# Antibody Fv design against the phycobilisome 7.8 kDa core linker

The target is the allophycocyanin-associated phycobilisome 7.8 kDa core linker polypeptide of Synechocystis sp.

Target sequence: MRMFRITACVPSQTRIRTQRELQNTYFTKLVPYDNSFREQQRIMKMGGKIVKVELATGRPGTNAGLA

Starting Fv, numbered sequentially along each chain: VH: EVQLVESGGGLVQPGGSLRLSCAASGFTLSDYSMNWVRQAPGKGLEWVGEIISFFIVSTTHYAESVKGRFTISRDDSKNSLYLQMNSLKTEDTAVYYCARGPSRYYSSSSYSNYMNPWGQGTTVTVSS VL: DIVMTQTPLSLSVTPGQPASISCKSSQSLLSSSGKTYLNWVLQKPGQSPQRLIYEASKRDSGVPDRFSGSGSGTDFTLKISRVEAEDVGVYYCMQMYDLPTFGQGTKLEIK

Here is the predicted structure of the unmutated complex.
Amino acid sequence: MRMFRITACVPSQTRIRTQRELQNTYFTKLVPYDNSFREQQRIMKMGGKIVKVELATGRPGTNAGLA
Amino acid sequence: EVQLVESGGGLVQPGGSLRLSCAASGFTLSDYSMNWVRQAPGKGLEWVGEIISFFIVSTTHYAESVKGRFTISRDDSKNSLYLQMNSLKTEDTAVYYCARGPSRYYSSSSYSNYMNPWGQGTTVTVSS
Amino acid sequence: DIVMTQTPLSLSVTPGQPASISCKSSQSLLSSSGKTYLNWVLQKPGQSPQRLIYEASKRDSGVPDRFSGSGSGTDFTLKISRVEAEDVGVYYCMQMYDLPTFGQGTKLEIK
């Protein structure tokens, strides 16, 4: 199955009271093609932003998206 | 009525360029992933590439035989898909089809749209 | 790339008789979600391709119930219980488990 690497950020809620600025948490998730639309909808429902989506091989040690 | 209509095919010399168009009607093209598929004379079907419509971004992917030479794009205001073909070779001679892929709105039937419908095709001939 | 192999490549059938087309993939088309990413497509003479079956066994709207798809993993079959004159054309299996690839096609003719 084709795998997609989703890079996203979500606002952090836990540090707003102690600092004047929102803290964004950046993350990367490897998702099978047949779940990639659902995962992006889930991230957006959390108030997140999709930064990048790229095709990956889904196997450890591959250079997909690194070159 | 959901329809896809390809255009822009013709005769071109090796090394030349051509841009194909695929006009969509009856649905919003940007809500769906889209594919290009080709068929050489007397041969079977060969996938060329795709544009996947995610919510914030779109990604393009290509068959190895066309990577670096072909570019897929779309114009949402014209509800149209494009295939820019550069550095054409005689083996690129084919009928080119566009075909609809999955909706970006996830459901249990999201992939029920994959390769449905197909357009009527447009003919590209690469010859000296 | 996943190689799709169809047999036979050509089939001549008396009207009213059954027909069967085999498709084998070089890898399993069954995803971890339990879906099988195999379609059957018909190209009638002089026409563009049209999809008949998706997810190995699900008929598209308007496809007669004499068409049925079966199989899972790597071995798939399209059956026509009673062939009619309008069924002539080239049948392709295709996979969307990975980058899409097609079988060679099976030409169906009437005797």
């Amino acid at each position: 199955m084709r795998m997609f690497r989703i890079t996203a950020c979500v606002p952090s809620q836990t540090r707003i009271r102690t600092q004047r600025e929102l803290q964004n948490t950046y993350f990367t998730k490897l998702v099978p093609y047949d779940n990639s639309f659902r995962e992006q909808q889930r991230i957006m429902k959390m108030g997140g932003k999709i930064v990048k989506v790229e095709l990956a091989t889904g196997r450890p040690g591959t250079n997909a998206g690194l070159a | 009525e959901v329809q896809l209509v390809e255009s822009g095919g013709g005769l071109v010399q090796p090394g030349g360029s051509l841009r194909l168009s695929c006009a969509a009607s009856g649905f919003t093209l940007s809500d769906y992933s889209m594919n290009w598929v080709r068929q050489a004379p007397g041969k079977g079907l060969e996938w060329v590439g795709e544009i996947i419509s995610f919510f914030i971004v779109s990604t393009t992917h290509y068959a190895e035989s066309v990577k670096g030479r072909f570019t897929i794009s779309r114009d949402d205001s014209k509800n149209s898909l494009y295939l820019q073909m550069n550095s054409l070779k005689t083996e690129d001679t084919a009928v080119y089809y566009c075909a609809r892929g999955p909706s970006r709105y996830y459901s249990s039937s999201s992939y029920s749209n994959y390769m449905n419908p197909w357009g009527q095709g447009t003919t590209v001939t690469v010859s000296s | 790339d996943i190689v799709m192999t169809q047999t036979p490549l050509s089939l001549s059938v008396t009207p009213g008789q059954p027909a069967s087309i085999s498709c084998k993939s070089s890898q399993s088309l069954l995803s971890s979600s339990g879906k099988t990413y195999l379609n059957w497509v018909l190209q009638k003479p002089g026409q563009s391709p049209q999809r008949l079956i998706y997810e190995a066994s699900k008929r598209d709207s308007g496809v007669p119930d004499r068409f049925s798809g079966s199989g899972s993993g790597t071995d798939f079959t399209l059956k026509i219980s009673r062939v009619e004159a309008e069924d002539v054309g080239v049948y392709y299996c295709m996979q969307m488990y990975d980058l899409p690839t097609f079988g060679q096609g099976t030409k169906l003719e009437i005797k």

All structures and effects are computed rather than measured, and each effect reflects a model's assessment of the predicted interface.

## 1. Heavy I52M/T59W, light Y97V

Heavy I52M/T59W with light Y97V is predicted to be tolerated, and the starting design remains the template. Heavy M52 and light V97 keep their predecessors' partners, while heavy W59 covers target F4, V53 and L55, a patch the threonine only grazed. Losses elsewhere, including heavy H61 against target F4, may cancel that gain.

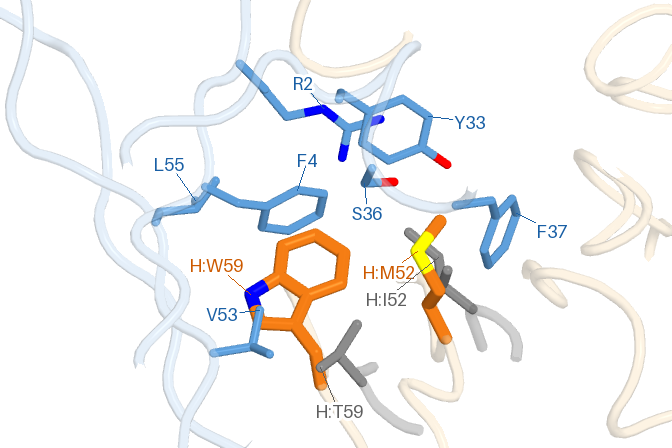
Heavy I52M/T59W near target F4, Y33, V53 and L55, with old side chains gray, new ones orange and target residues blue. These views use one predicted model apiece and draw its polar contacts as dashes; the text follows the consensus of the predictions, so the two can differ.

## 2. Heavy S33D/F55S/Y105N

Heavy S33D/F55S/Y105N comes out far behind the template in the prediction. The mutant cannot be placed reliably on the target. Heavy F55 rested against target Q41 and M44, whereas the other two residues made only glancing contact, so lost hydrophobic bulk at heavy 55 is a plausible cause.

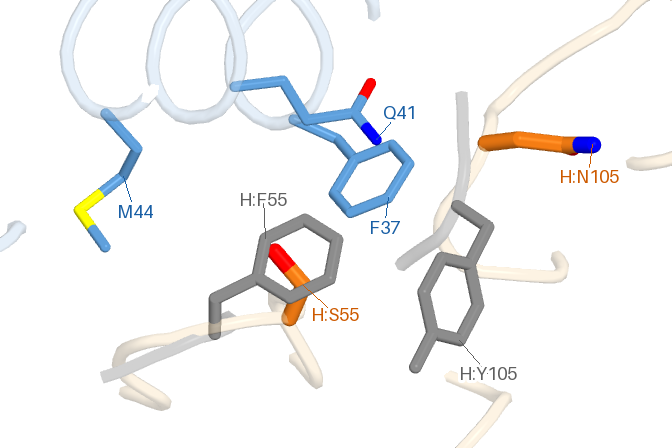
Heavy F55S/Y105N with target F37, Q41 and M44.

## 3. Heavy N116D, light M96R

Predicted binding is weaker with heavy N116D and light M96R. Neither original residue consistently touches the target, and the mutant's placement is uncertain, so contacts do not explain the result. The new charges might disturb the antibody's own loop packing.

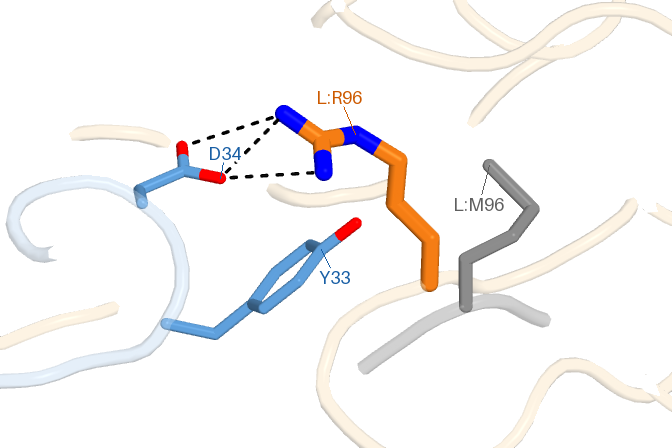
Light M96R with target Y33 and D34.

## 4. Heavy I56D, light Y37L

Heavy I56D with light Y37L is predicted to be advantageous, and this mutant becomes the template. Heavy D56 still touches target I50, now hydrogen bonds to its backbone, and lies against target K49, whose positive charge may suit it. Light L37 gives up the tyrosine's hydrogen bond to target D34, while the heavy F55 backbone gains one to target Q40. Neither substitution can be credited alone.

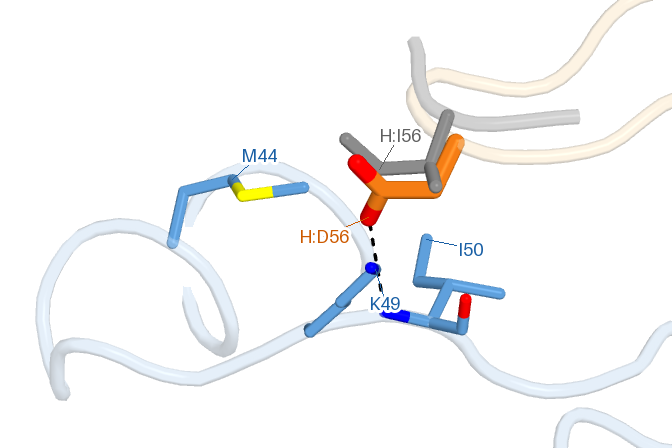
Heavy I56D beside target M44, K49 and I50.

## 5. Heavy F54W/Y105V, light S31W

Heavy F54W/Y105V with light S31W comes out level in the prediction and is not carried forward. Heavy W54 retains target F4, Q40 and V53 and adds Y33 and S36, and light W31 settles against target M1, P32 and D34. Reduced packing on target F37 by heavy 55 and 105 may offset the extra aromatic surface.

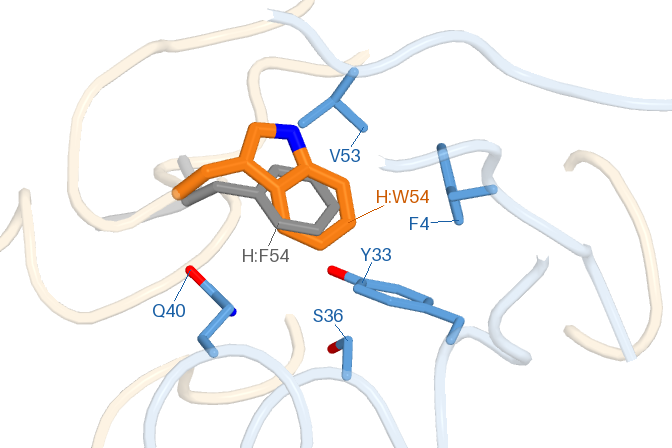
Heavy F54W among target F4, Y33, S36, Q40 and V53.

## 6. Heavy F55I/M115F

Heavy F55I/M115F is predicted to be tolerated, leaving the template unchanged. Heavy I55 loses target M44 but keeps F37 and Q40, including the hydrogen bond from its own backbone. Heavy 115 makes no lasting target contact in either form. An aromatic ring therefore seems unnecessary at heavy 55.

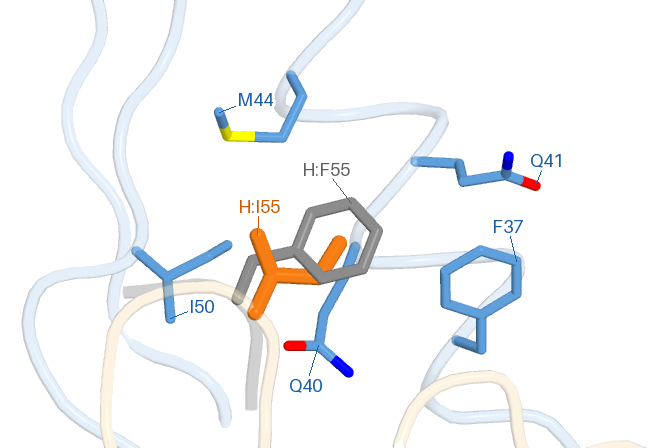
Heavy F55I near target F37, Q40 and M44.

## 7. Heavy Y105F/S107F

Heavy Y105F/S107F is predicted to be damaging. Both positions leave target F37: heavy F107 lies against target R38 and Q41, and heavy F105 only brushes Q41. Heavy F54 also loses target F4, while contacts appear with target R59, A64 and G65. This suggests a shift away from the hydrophobic patch.

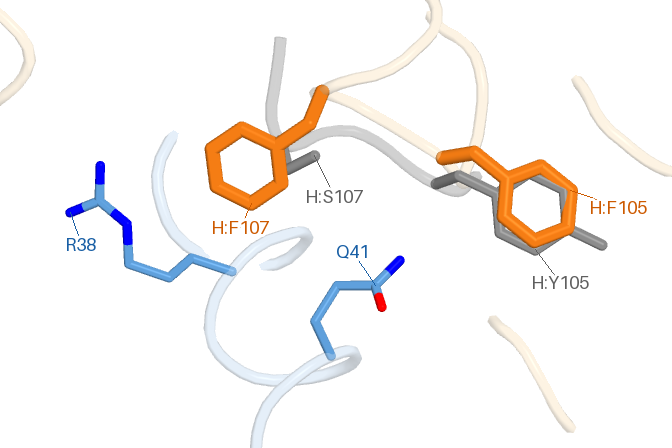
Heavy Y105F/S107F near target R38 and Q41, with the old binder overlaid on the new pose.

## 8. Heavy F55I/Y105S/S112A

Predicted binding is stronger with heavy F55I/Y105S/S112A, and all three substitutions enter the template. Heavy I55 keeps target F37, Q40 and M44, heavy S105 still reaches F37, and heavy A112 has no stable target partner. The contacts offer no clear reason for the gain. Since F55I was part of the neutral mutant 6, the smaller CDR-H3 side chains may contribute by letting that loop settle.

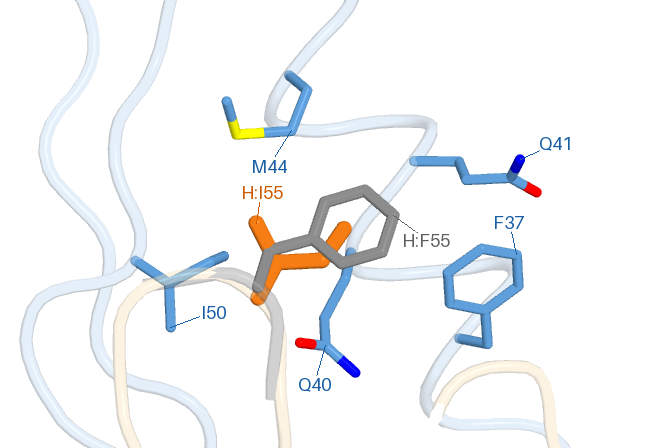
Heavy F55I with target F37, Q40, Q41 and M44.

## 9. Heavy E50W/D56I

Heavy E50W/D56I is predicted to be severely damaging. No dependable complex emerges. Tryptophan cannot replace the salt bridge from heavy E50 to target R2, and isoleucine lacks the aspartate's means of hydrogen bonding to the target I50 backbone. Because the starting design accommodated heavy I56, E50W is the likelier cause.

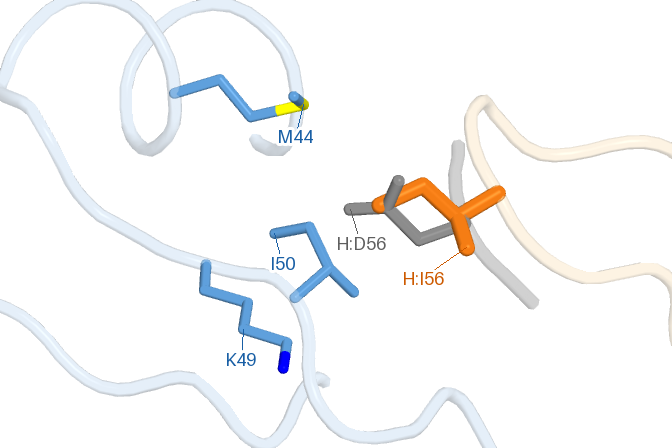
Heavy D56I beside target M44, K49 and I50.

## 10. Heavy D56W, light L99Y

Heavy D56W with light L99Y comes out behind in the prediction. Heavy W56 trades the hydrogen bond to target I50 for broader packing across Q40, M44, K49 and I50, and light Y99 extends to target T62 and N63. Meanwhile heavy I55 loses target F37, and light Y97 loses its backbone bond with target R2. The added bulk may displace more useful contacts.

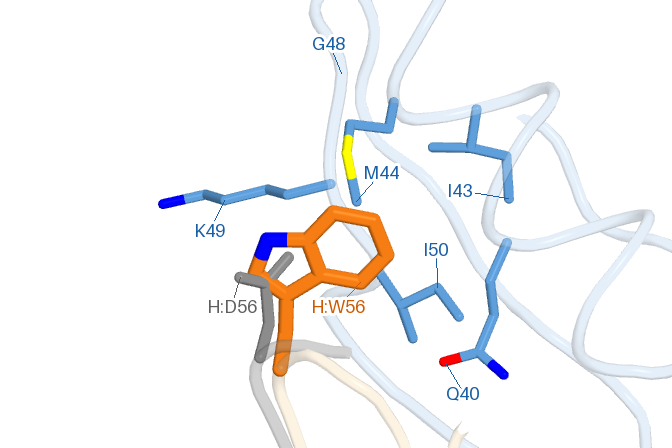
Heavy D56W among target Q40, M44, K49 and I50.

## 11. Heavy S108K/Y111N

Predicted binding is essentially unchanged by heavy S108K/Y111N, so the template stays. Heavy N111 loses the tyrosine's packing and hydrogen bond with target D34. Heavy K108, however, lies against target D34 and N35 and bonds backbone to backbone with D34, which may compensate.

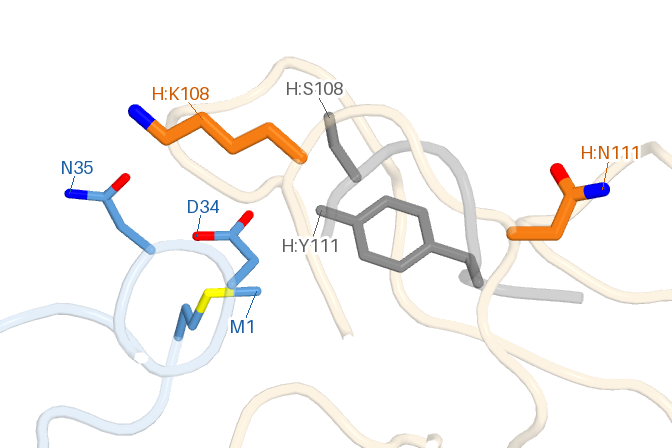
Heavy S108K/Y111N near target M1, D34 and N35.

## 12. Heavy F54T, light L37Y

Heavy F54T with light L37Y makes predicted binding much weaker. The mutant has no trustworthy bound arrangement. Light L37Y merely restores a starting residue, which points to heavy 54: threonine is probably too small to span target F4, Q40 and V53 as the phenyl ring did.

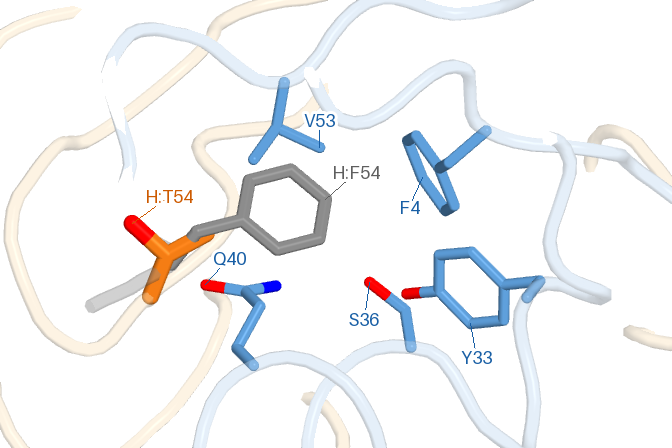
Heavy F54T among target F4, Q40 and V53.

## 13. Heavy S109D/Y111S

Heavy S109D/Y111S falls behind the template in the prediction. Neither new residue holds the target, so the hydrogen bond and packing from heavy Y111 to target D34 disappear. Light S32 gains a bond to D34, but this may compensate less well than the changes in mutant 11. The backbone bond between light Y97 and target R2 is also lost.

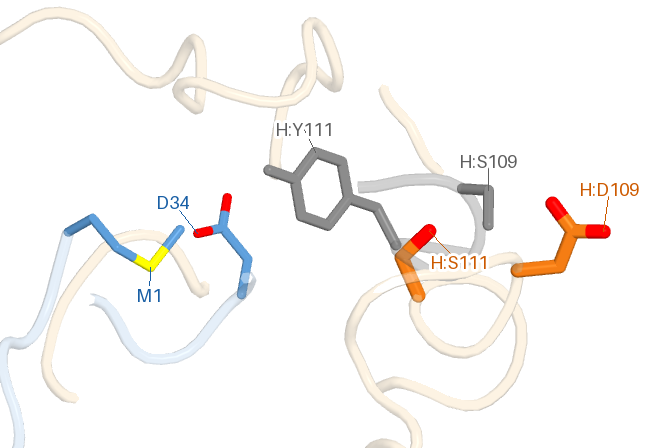
Heavy S109D/Y111S with target M1 and D34.

## 14. Heavy D56G, light Y97L

Heavy D56G with light Y97L comes out slightly ahead in the prediction and becomes the template. Light L97 preserves both the packing against target M1 and the backbone bond with R2. Heavy G56 lets go of target I50, so the aspartate's hydrogen bond appears dispensable. Contacts do not explain the small gain, though glycine might ease the turn of CDR-H2.

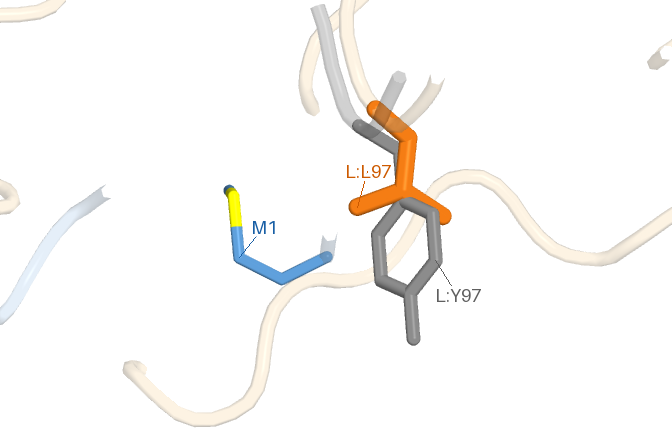
Light Y97L beside target M1.

## 15. Heavy F54M/S105F

Heavy F54M/S105F is predicted to be highly damaging. Its position on the target is unresolved. Flexible methionine may be a poor substitute for a flat ring against target F4, Q40 and V53. Phenylalanine at heavy 105, where serine touched target F37, also appeared in mutant 7 and may share the blame.

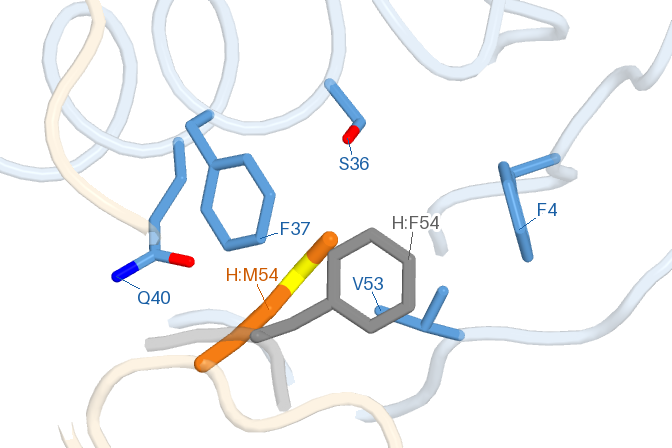
Heavy F54M among target F4, F37, Q40 and V53.

## 16. Heavy Y106M, light L97V

With heavy Y106M and light L97V, predicted binding is weaker. Light V97 keeps the leucine's contacts, but heavy 106 moves from target Y33 and D34 to F37 and Q41. Heavy S105 loses target F37, and heavy Y111 loses its hydrogen bond to target D34. As mutant 1 tolerated light V97, a rearranged CDR-H3 is the more likely explanation.

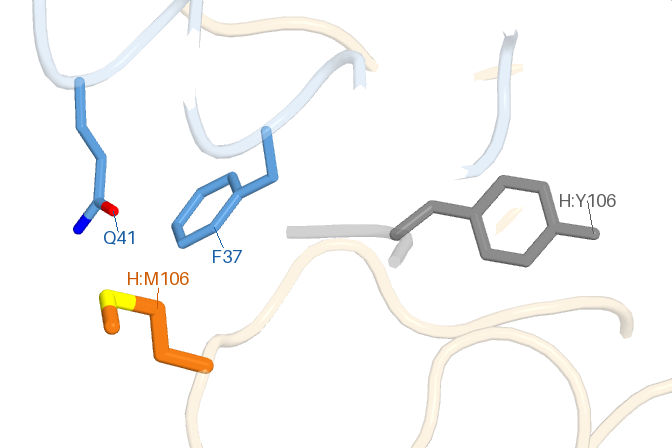
Heavy Y106M near target F37 and Q41, with the old binder overlaid on the new pose.

## 17. Heavy I52L/V57H/S58L

Heavy I52L/V57H/S58L ends up far behind in the prediction. The modelled complex is too uncertain to show new contacts. In the template, heavy I52 meets target F4 and Y33 and heavy V57 meets target I50. Replacing both β-branched residues while enlarging heavy 58 may distort CDR-H2.

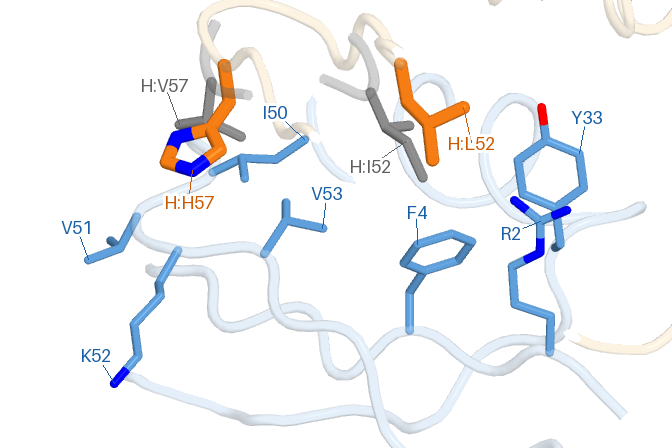
Heavy I52L/V57H near target F4, Y33, I50 and V53.

## What the predictions favor

Mutant 14 is the best design overall, carrying heavy F55I/I56G/Y105S/S112A and light Y37L/Y97L. It comes out far ahead of the start in the prediction, with moderate confidence in its modelled interface.

Final Fv: VH: EVQLVESGGGLVQPGGSLRLSCAASGFTLSDYSMNWVRQAPGKGLEWVGEIISFIGVSTTHYAESVKGRFTISRDDSKNSLYLQMNSLKTEDTAVYYCARGPSRSYSSSSYANYMNPWGQGTTVTVSS VL: DIVMTQTPLSLSVTPGQPASISCKSSQSLLSSSGKTLLNWVLQKPGQSPQRLIYEASKRDSGVPDRFSGSGSGTDFTLKISRVEAEDVGVYYCMQMLDLPTFGQGTKLEIK

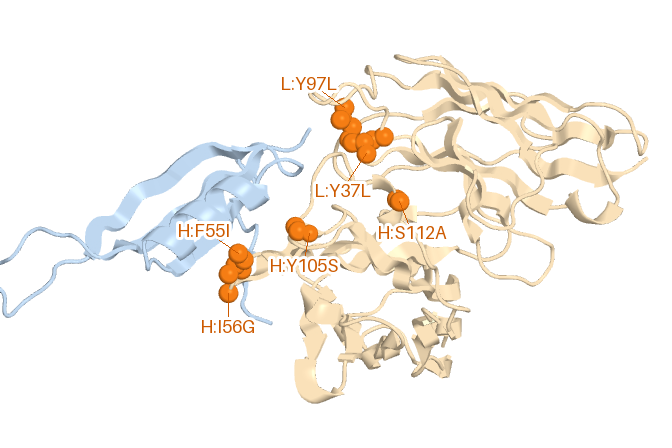
The final complex, with the target pale blue, the binder pale orange and side chains that differ from the start as orange spheres.

Every mutant combines substitutions, so preferences at single positions are inferences. The predictions favor a largely hydrophobic CDR-H2: an aromatic ring at heavy 54 against target F4 and V53, isoleucine or phenylalanine at heavy 55 against target F37 and M44, and heavy I52 and V57 alongside. Heavy T59 bonds to the target V53 backbone, and heavy H61 covers target F4 and L55. Glycine or aspartate suits heavy 56, and serine suits heavy 105.

Around this patch, the favored design holds target R2 with acidic heavy E50, heavy Y114, light L99 and the backbone of light 97, where leucine suffices to cover target M1. Tyrosines at heavy 106 and 111 engage target D34.

The predictions argue against replacing heavy E50 with a bulky neutral residue, removing the ring at heavy 54 or 106, putting serine at heavy 55, or dropping heavy Y111 without compensation. They also disfavor mutants with tryptophan at heavy 56, phenylalanine at heavy 105, or charges at heavy 116 and light 96. Larger side chains often add contacts here without strengthening predicted binding.